The starting design was an 89-residue helical minibinder directed against an archaeal metalloregulator, a transcription factor of the ArsR/SmtB family. All structures and binding outcomes described here were computed predictions, and none was measured.

Target sequence: MVLNLKTPEIEITNGEVTKIFKALASATRWKILKLLTKGNNLDVSRIAEHLKQTEANISAQIKILEKAGLVVCHYEPGEHGVRKVCEPACEKLIIKIL

Starting design: NRRRRRRERIIELGRREGREFAEEIVRQRRENGDDDELDDEIVLDVADDEAYQLLGNVEDEEDLEDFARNFLREYRRVIREDEEEEEEQ

Here is the predicted structure of the unmutated complex.
């Protein structure tokens, strides 16, 4: 049995719509999502390096995305402890107004 | 005494790291148009991560609390100053 930690699509419901839109209302967070859809095993350090921002800032932005359910993260062994590896929670967001 | 000096050092580190973090947030606001205010829970999570990286295995919860509280206070101070500067324009 293989557990799928992400789904191809997320349907936004009334209960979560504002949180998701607030999480997406950031150029930086949008860039993070685009990097995660193209990259493999990107951790916070790699994302910060690519966007030329601090790890602390990227970590904060990723926590916003995690709380909105747009990104899932897990920890892996690294050279100097653990690294936080992130991937998008879905490939599509579906918004039903009606 | 040694414990008092250690505590003062931890508080000072929390303030410094909180200021540096806030200054990066302000820079990103100006460069990218990001305008989110981080809620306290996120800022405190960042502070805990920074404390771990700087102090190692922090087993004393008072040290973690001192660091994180001062990190958050300094973050808020810097963000408030930036907002006041924008209002004066």
């Amino acid at each position: 049995m293989v557990l799928n930690l992400k789904t191809p699509e997320i349907e936004i419901t009334n209960g979560e719509v504002t949180k998701i839109f607030k999480a997406l209302a950031s150029a930086t967070r949008w860039k993070i999502l685009k990097l995660l859809t193209k990259g493999n095993n990107l951790d916070v350090s790699r994302i910060a390096e690519h966007l030329k921002q601090t790890e602390a800032n990227i970590s904060a932005q990723i926590k916003i995305l995690e709380k909105a359910g747009l990104v899932v993260c897990h920890y892996e062994p690294g050279e100097h402890g653990v690294r936080k590896v992130c991937e998008p929670a879905c490939e599509k967001l579906i918004i039903k107004i009606l | 005494n040694r414990r008092r000096r250690r505590r003062e050092r931890i508080i000072e580190l929390g303030r410094r790291e909180g200021r540096e973090f806030a200054e990066e947030i302000v820079r990103q606001r100006r460069e990218n148009g990001d305008d989110d205010e981080l809620d306290d829970e996120i800022v405190l999570d960042v502070a805990d991560d920074e404390a771990y990286q700087l102090l190692g295995n922090v087993e004393d919860e008072e040290d973690l609390e001192d660091f994180a509280r001062n990190f958050l206070r300094e973050y808020r101070r810097v963000i408030r100053e930036d907002e006041e500067e924008e209002e004066e324009q």

The binder met the target with its first two helices and the loop between them. From helix 1, F21 rested on target A56 and A60, E24 lay against target T54 and N57, and Q28 hydrogen-bonded to target Q53. In the loop, D34 hydrogen-bonded to the target's S26 to T28 segment, D36 paired with target R29, and L38 touched target I64. From helix 2, I42 and V46 sat around target A60, while E41 and D49 formed salt bridges with target K67 and K63, respectively.

## Mutant 1

Changing E to F at position 24 and V to Q at position 46 gave a mutant that scored far below the starting design. It could not be placed reliably on the target. V46 had covered target A56 and A60, where a polar amide may be unwelcome, but the bulky ring introduced beside target T54 and N57 could equally have been responsible.

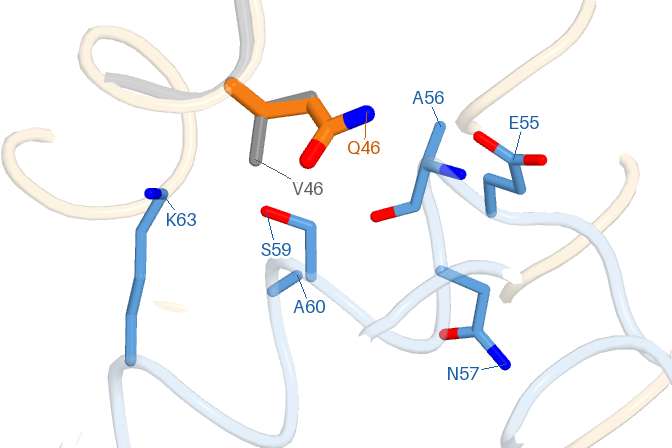
V to Q at position 46, overlaid on the earlier pose, with the old side chain gray, the new one orange and target residues, including A56 and A60, blue. Throughout, dashed lines are the polar contacts of just the one model drawn; a bond that most other predictions lack is treated as absent in the text.

## Mutant 2

With Q to E at position 28 and E to Q at position 50, the modelled interaction became much weaker, and no dependable arrangement emerged. Binder Q28 had hydrogen-bonded to target Q53, whereas E50 had only grazed target A56. Losing the amide's hydrogen-bond donor at position 28 is one possible cause, although the changes were not separated.

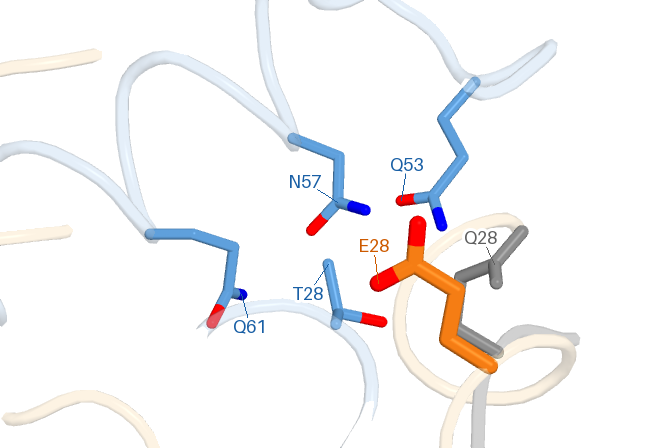
Q to E at position 28, overlaid on the earlier pose, with target T28, Q53, N57 and Q61.

## Mutant 3

A single change, I to F at position 42, scored below the starting design. The isoleucine had fitted against target A60, K63 and K67, and with phenylalanine the binder's placement was uncertain. The space between an alanine and two lysine side chains may be too confined for a rigid ring.

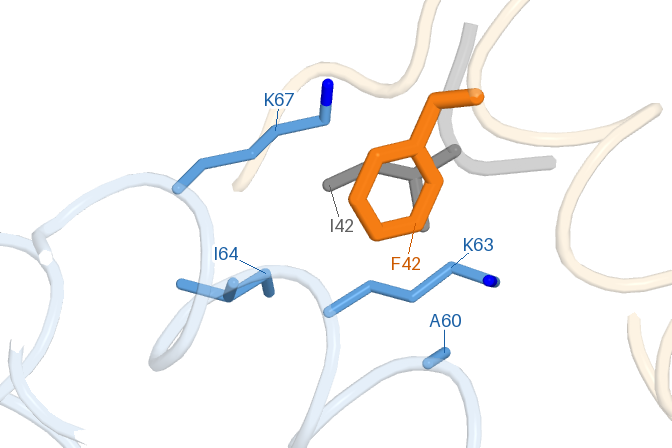
I to F at position 42, with target A60, K63, I64 and K67.

## Mutant 4

The combination of F to Y at position 21 and E to D at position 24 greatly weakened the modelled interaction. No trustworthy complex was obtained. Tyrosine may have brought a hydroxyl onto the nonpolar surface of target A56 and A60, while aspartate shortened the side chain facing target T54 and N57. This mutant alone could not distinguish their effects.

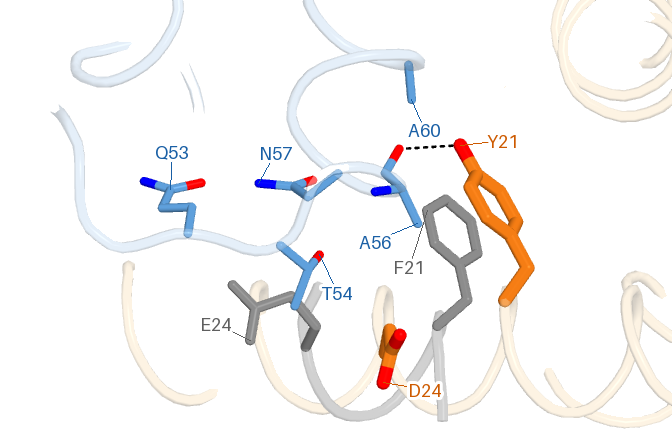
F to Y at position 21 and E to D at position 24, with target T54, A56, N57 and A60.

## Mutant 5

The mutant carrying F to L at position 21 and Y to R at position 52 scored above the starting design and became the best design so far. L21 leaned on target N57 instead of A56 and A60. Nearby, binder E24 gained a hydrogen bond to target T54, and binder Q28 exchanged its bond to target Q53 for bonds to T28 and N57. Position 52 made no consistent contact with either side chain. The smaller leucine may have let helix 1 settle more favorably, but neither change was tested alone, and both were kept.

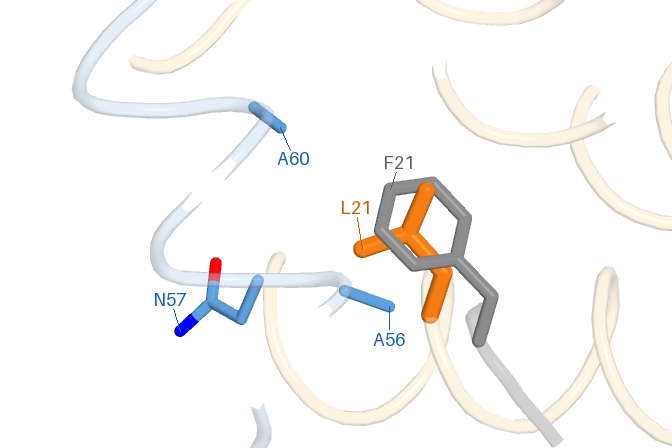
F to L at position 21, with target A56, N57 and A60.

## Mutant 6

Changing L to S at position 21 and D to K at position 34 put the mutant far below the best design so far. Its position on the target was unresolved. Serine removed most of the side chain that had touched target N57. Lysine could not accept the hydrogen bonds that D34 had made with target S26 and the backbone of A27, so either loss could have mattered.

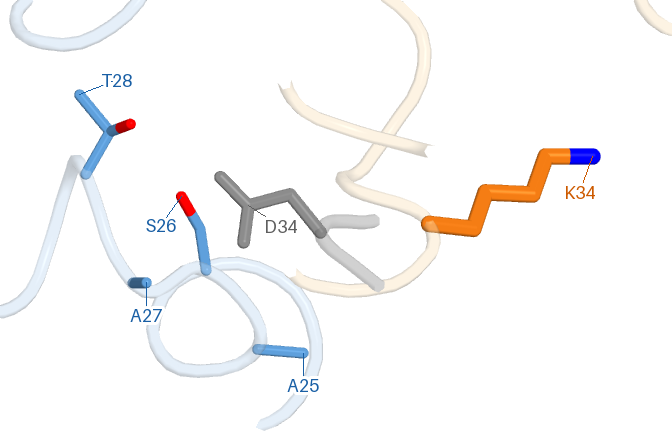
D to K at position 34, overlaid on the earlier pose, with target A25 through T28.

## Mutant 7

The modelled interaction became much weaker with V to I at position 46 and E to Y at position 50. I46 retained contact with target A60 and K63 but lost A56, while Y50 lay against that alanine and hydrogen-bonded to its backbone. Binder D45 gained a salt bridge to target K67, and D49 gained links to target Y75 and K84. However, binder L21 and Q28 lost their links to target N57, and binder D35 lost its backbone bond to target A25. The added bulk may have engaged helix 2 at the expense of helix 1 and the loop.

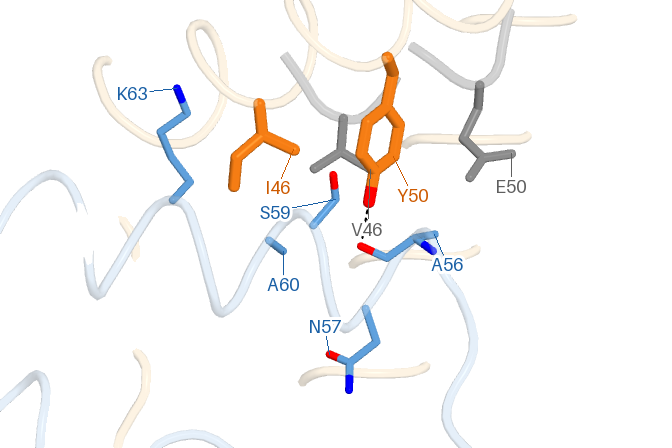
V to I at position 46 and E to Y at position 50, with target A56, N57, A60 and K63.

## Mutant 8

D to E at position 34 scored below the best design so far. Glutamate kept the bond to the backbone of target A27 but lost the one to S26. Its binder neighbor D35 also lost backbone hydrogen bonds to target A25 and R29. Since the charge was unchanged, the extra methylene probably disturbed the loop's close fit.

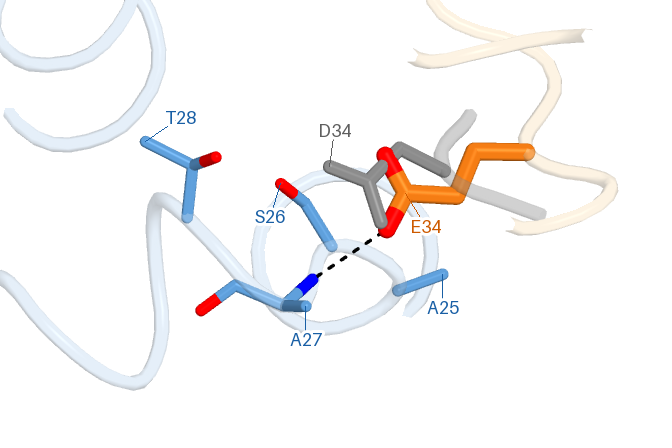
D to E at position 34, with target A25, S26, A27 and T28.

## Mutant 9

After a change of I to M at position 25, the modelled interaction was far weaker. Both side chains only brushed target N57 and Q61, so their direct contacts did not explain the result. Elsewhere, binder E24 left target T54 and binder Q28 lost its bond to target T28, although helix 2 gained polar contacts with target A56, Y75 and K84. The branched isoleucine may have helped hold helix 1 in place.

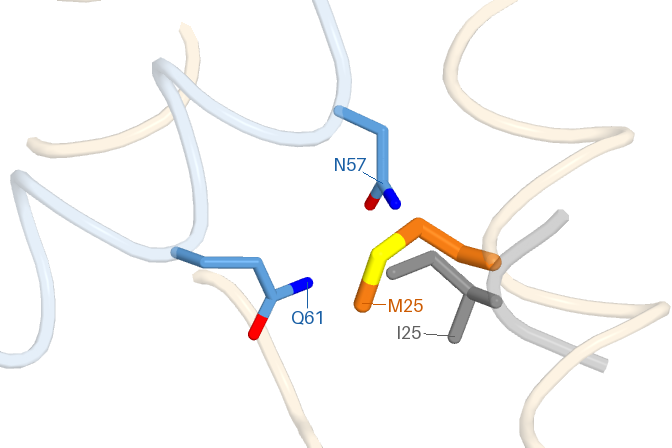
I to M at position 25, with target N57 and Q61.

## Mutant 10

Changing Q to F at position 53 weakened the modelled interaction. The binder's glutamine had made marginal contact with target E55, and the ring found no steady partner. The backbone bonds from binder D35 to target A25 and R29 also disappeared, a distant effect that the local contacts did not explain.

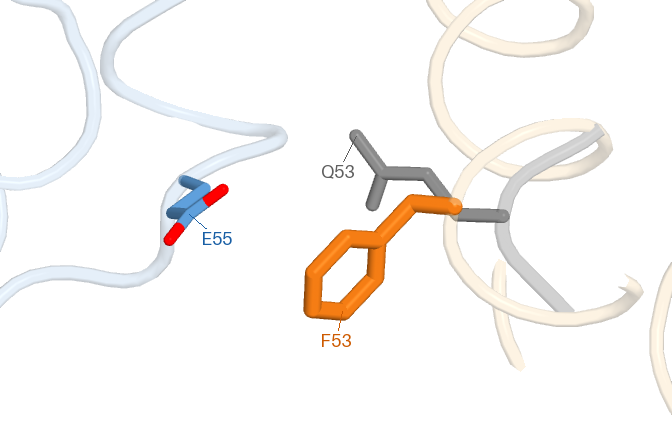
Q to F at position 53, with target E55.

## Mutant 11

E to D at position 24, this time alone, scored above the best design so far and was carried forward. Aspartate preserved the hydrogen bond to target T54 and the contact with N57, while no longer pressing against T54. A shorter, less flexible side chain may make the same bond at lower cost. The result cast suspicion on the tyrosine in mutant 4, although that mutant had a different background.

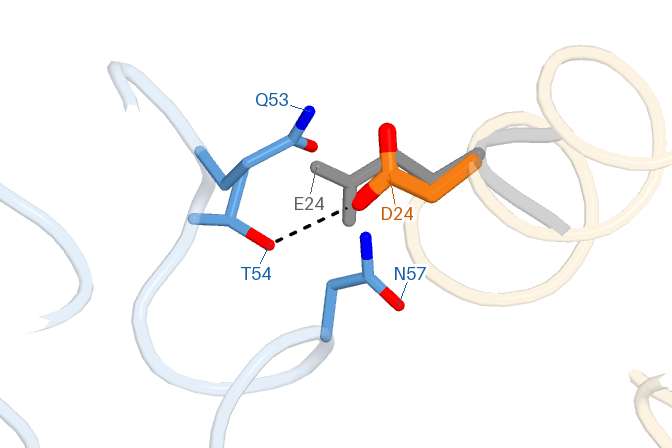
E to D at position 24, with target Q53, T54 and N57.

## Mutant 12

D to E at position 34, repeated in the design containing D24, again made the modelled interaction weaker. Glutamate still bonded to target S26 and the backbone of A27, but lost aspartate's bonds to T28. Binder D35 once more lost its backbone bonds to target A25 and R29, supporting the inference that this loop needed the shorter acid.

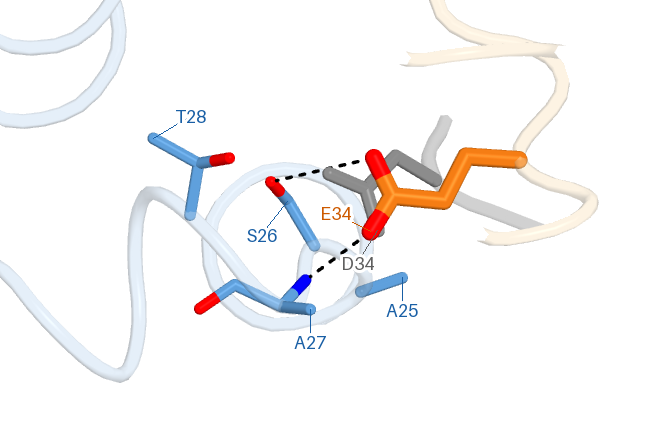
D to E at position 34, with target A25 through T28.

## Mutant 13

Together, E to D at position 20 and Q to L at position 28 scored far below the best design so far. Position 20 had no regular target partner before or after. Binder Q28 had hydrogen-bonded to target T28 and N57, whereas leucine merely skimmed that polar patch, and binder D35 lost its backbone bonds to the target. The missing amide was the likelier cause, though it was not isolated.

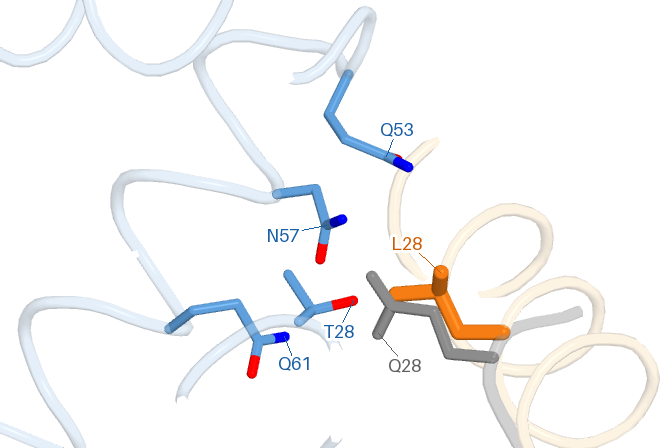
Q to L at position 28, with target T28, Q53, N57 and Q61.

## Mutant 14

With D to F at position 39 and D to N at position 45, the modelled interaction weakened sharply. The salt bridge from binder D39 to target K67 gave way to a glancing contact. N45 still lay against target K63, but binder E50 lost contact with target A56. Removing two negative charges beside these lysines probably reduced the electrostatic attraction.

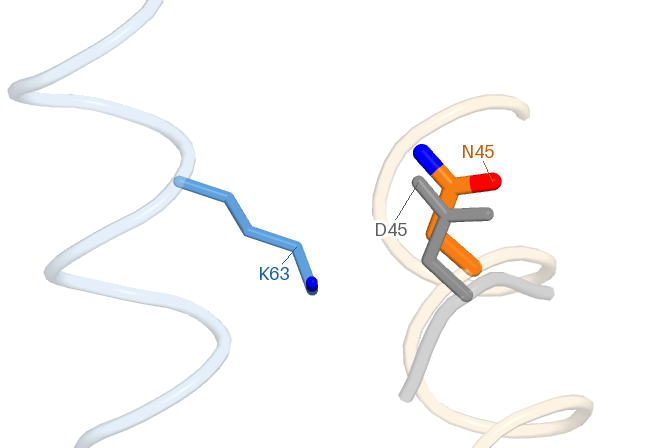
D to N at position 45, with target K63.

## Mutant 15

V to I at position 78 scored about level with the best design so far and was not kept. Neither residue at this helix 3 site had a lasting contact with the target, consistent with a conservative change away from the interface.

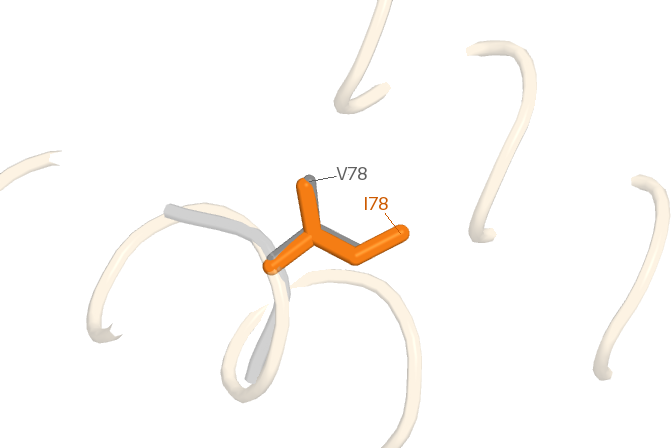
V to I at position 78, with no target residue near enough to be drawn.

## Mutant 16

Changing E to L at position 50 and Q to M at position 53 made the modelled interaction stronger, and both changes were kept. Where E50 had touched target A56, leucine covered both E55 and A56. Methionine reached target V44, whereas glutamine had only grazed target E55. Binder L21 moved from target N57 to A60, V46 gained contact with target S59, and D49 bonded to target Y75. Binder Q28 and N32 no longer rested on target T28 and A27, respectively. More nonpolar contact and the removal of an acid near target E55 may both have helped.

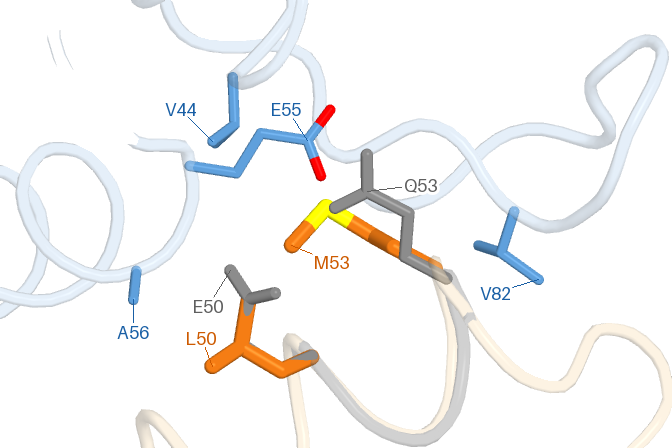
E to L at position 50 and Q to M at position 53, with the old binder overlaid on the new pose beside target V44, E55, A56 and V82.

## The resulting design

Mutant 16 was the best design overall and scored far above the start. It carried L21, D24, L50, R52 and M53, and its interface was predicted with confidence. In this model, binder R52 lay against target Y75, and binder E20 touched target T54.

Final design: NRRRRRRERIIELGRREGRELAEDIVRQRRENGDDDELDDEIVLDVADDLARMLLGNVEDEEDLEDFARNFLREYRRVIREDEEEEEEQ

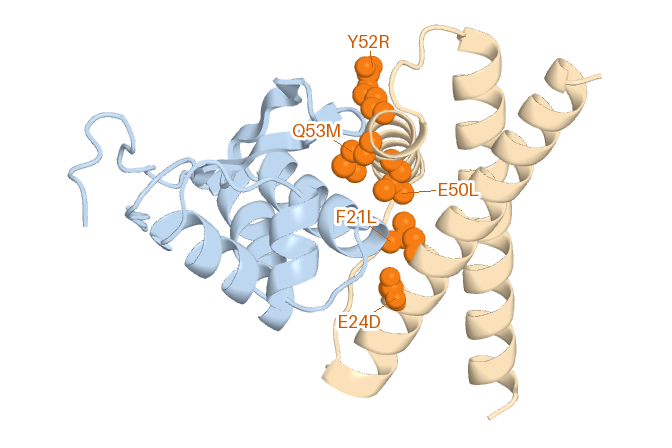
The whole final complex, with the target pale blue, the binder pale orange and side chains that differ from the start as orange spheres.

## What the predictions favored

The predictions favored aliphatic side chains along the target helix running from E55 to K67. Binder L21, V46 and L50 covered the region around target A56 and A60, while L38 met target I64 and I42 lay against target K63 and K67. Binder M53 extended this surface to target V44.

Around this center, the favored groups were polar. On helix 1, a short acid at position 24 bonded to target T54, and an amide at position 28 bonded to target N57. Binder acids matched the target's positive charges, with D36 facing R29, E41 facing K67, and D49 bridging K63 and K84 while bonding to S59 and Y75. Aspartate was also preferred to glutamate at binder position 34, although it was not among the final model's main contacts.

The predictions disfavored phenylalanine at binder positions 42 and 53 and methionine at position 25. Paired changes also argued, less directly, against replacing binder Q28 or V46, placing hydroxyl-bearing residues at position 21, or removing acids near the target's lysines. Extra contacts on helix 2 were favored only when helix 1 kept its hydrogen bonds to the target.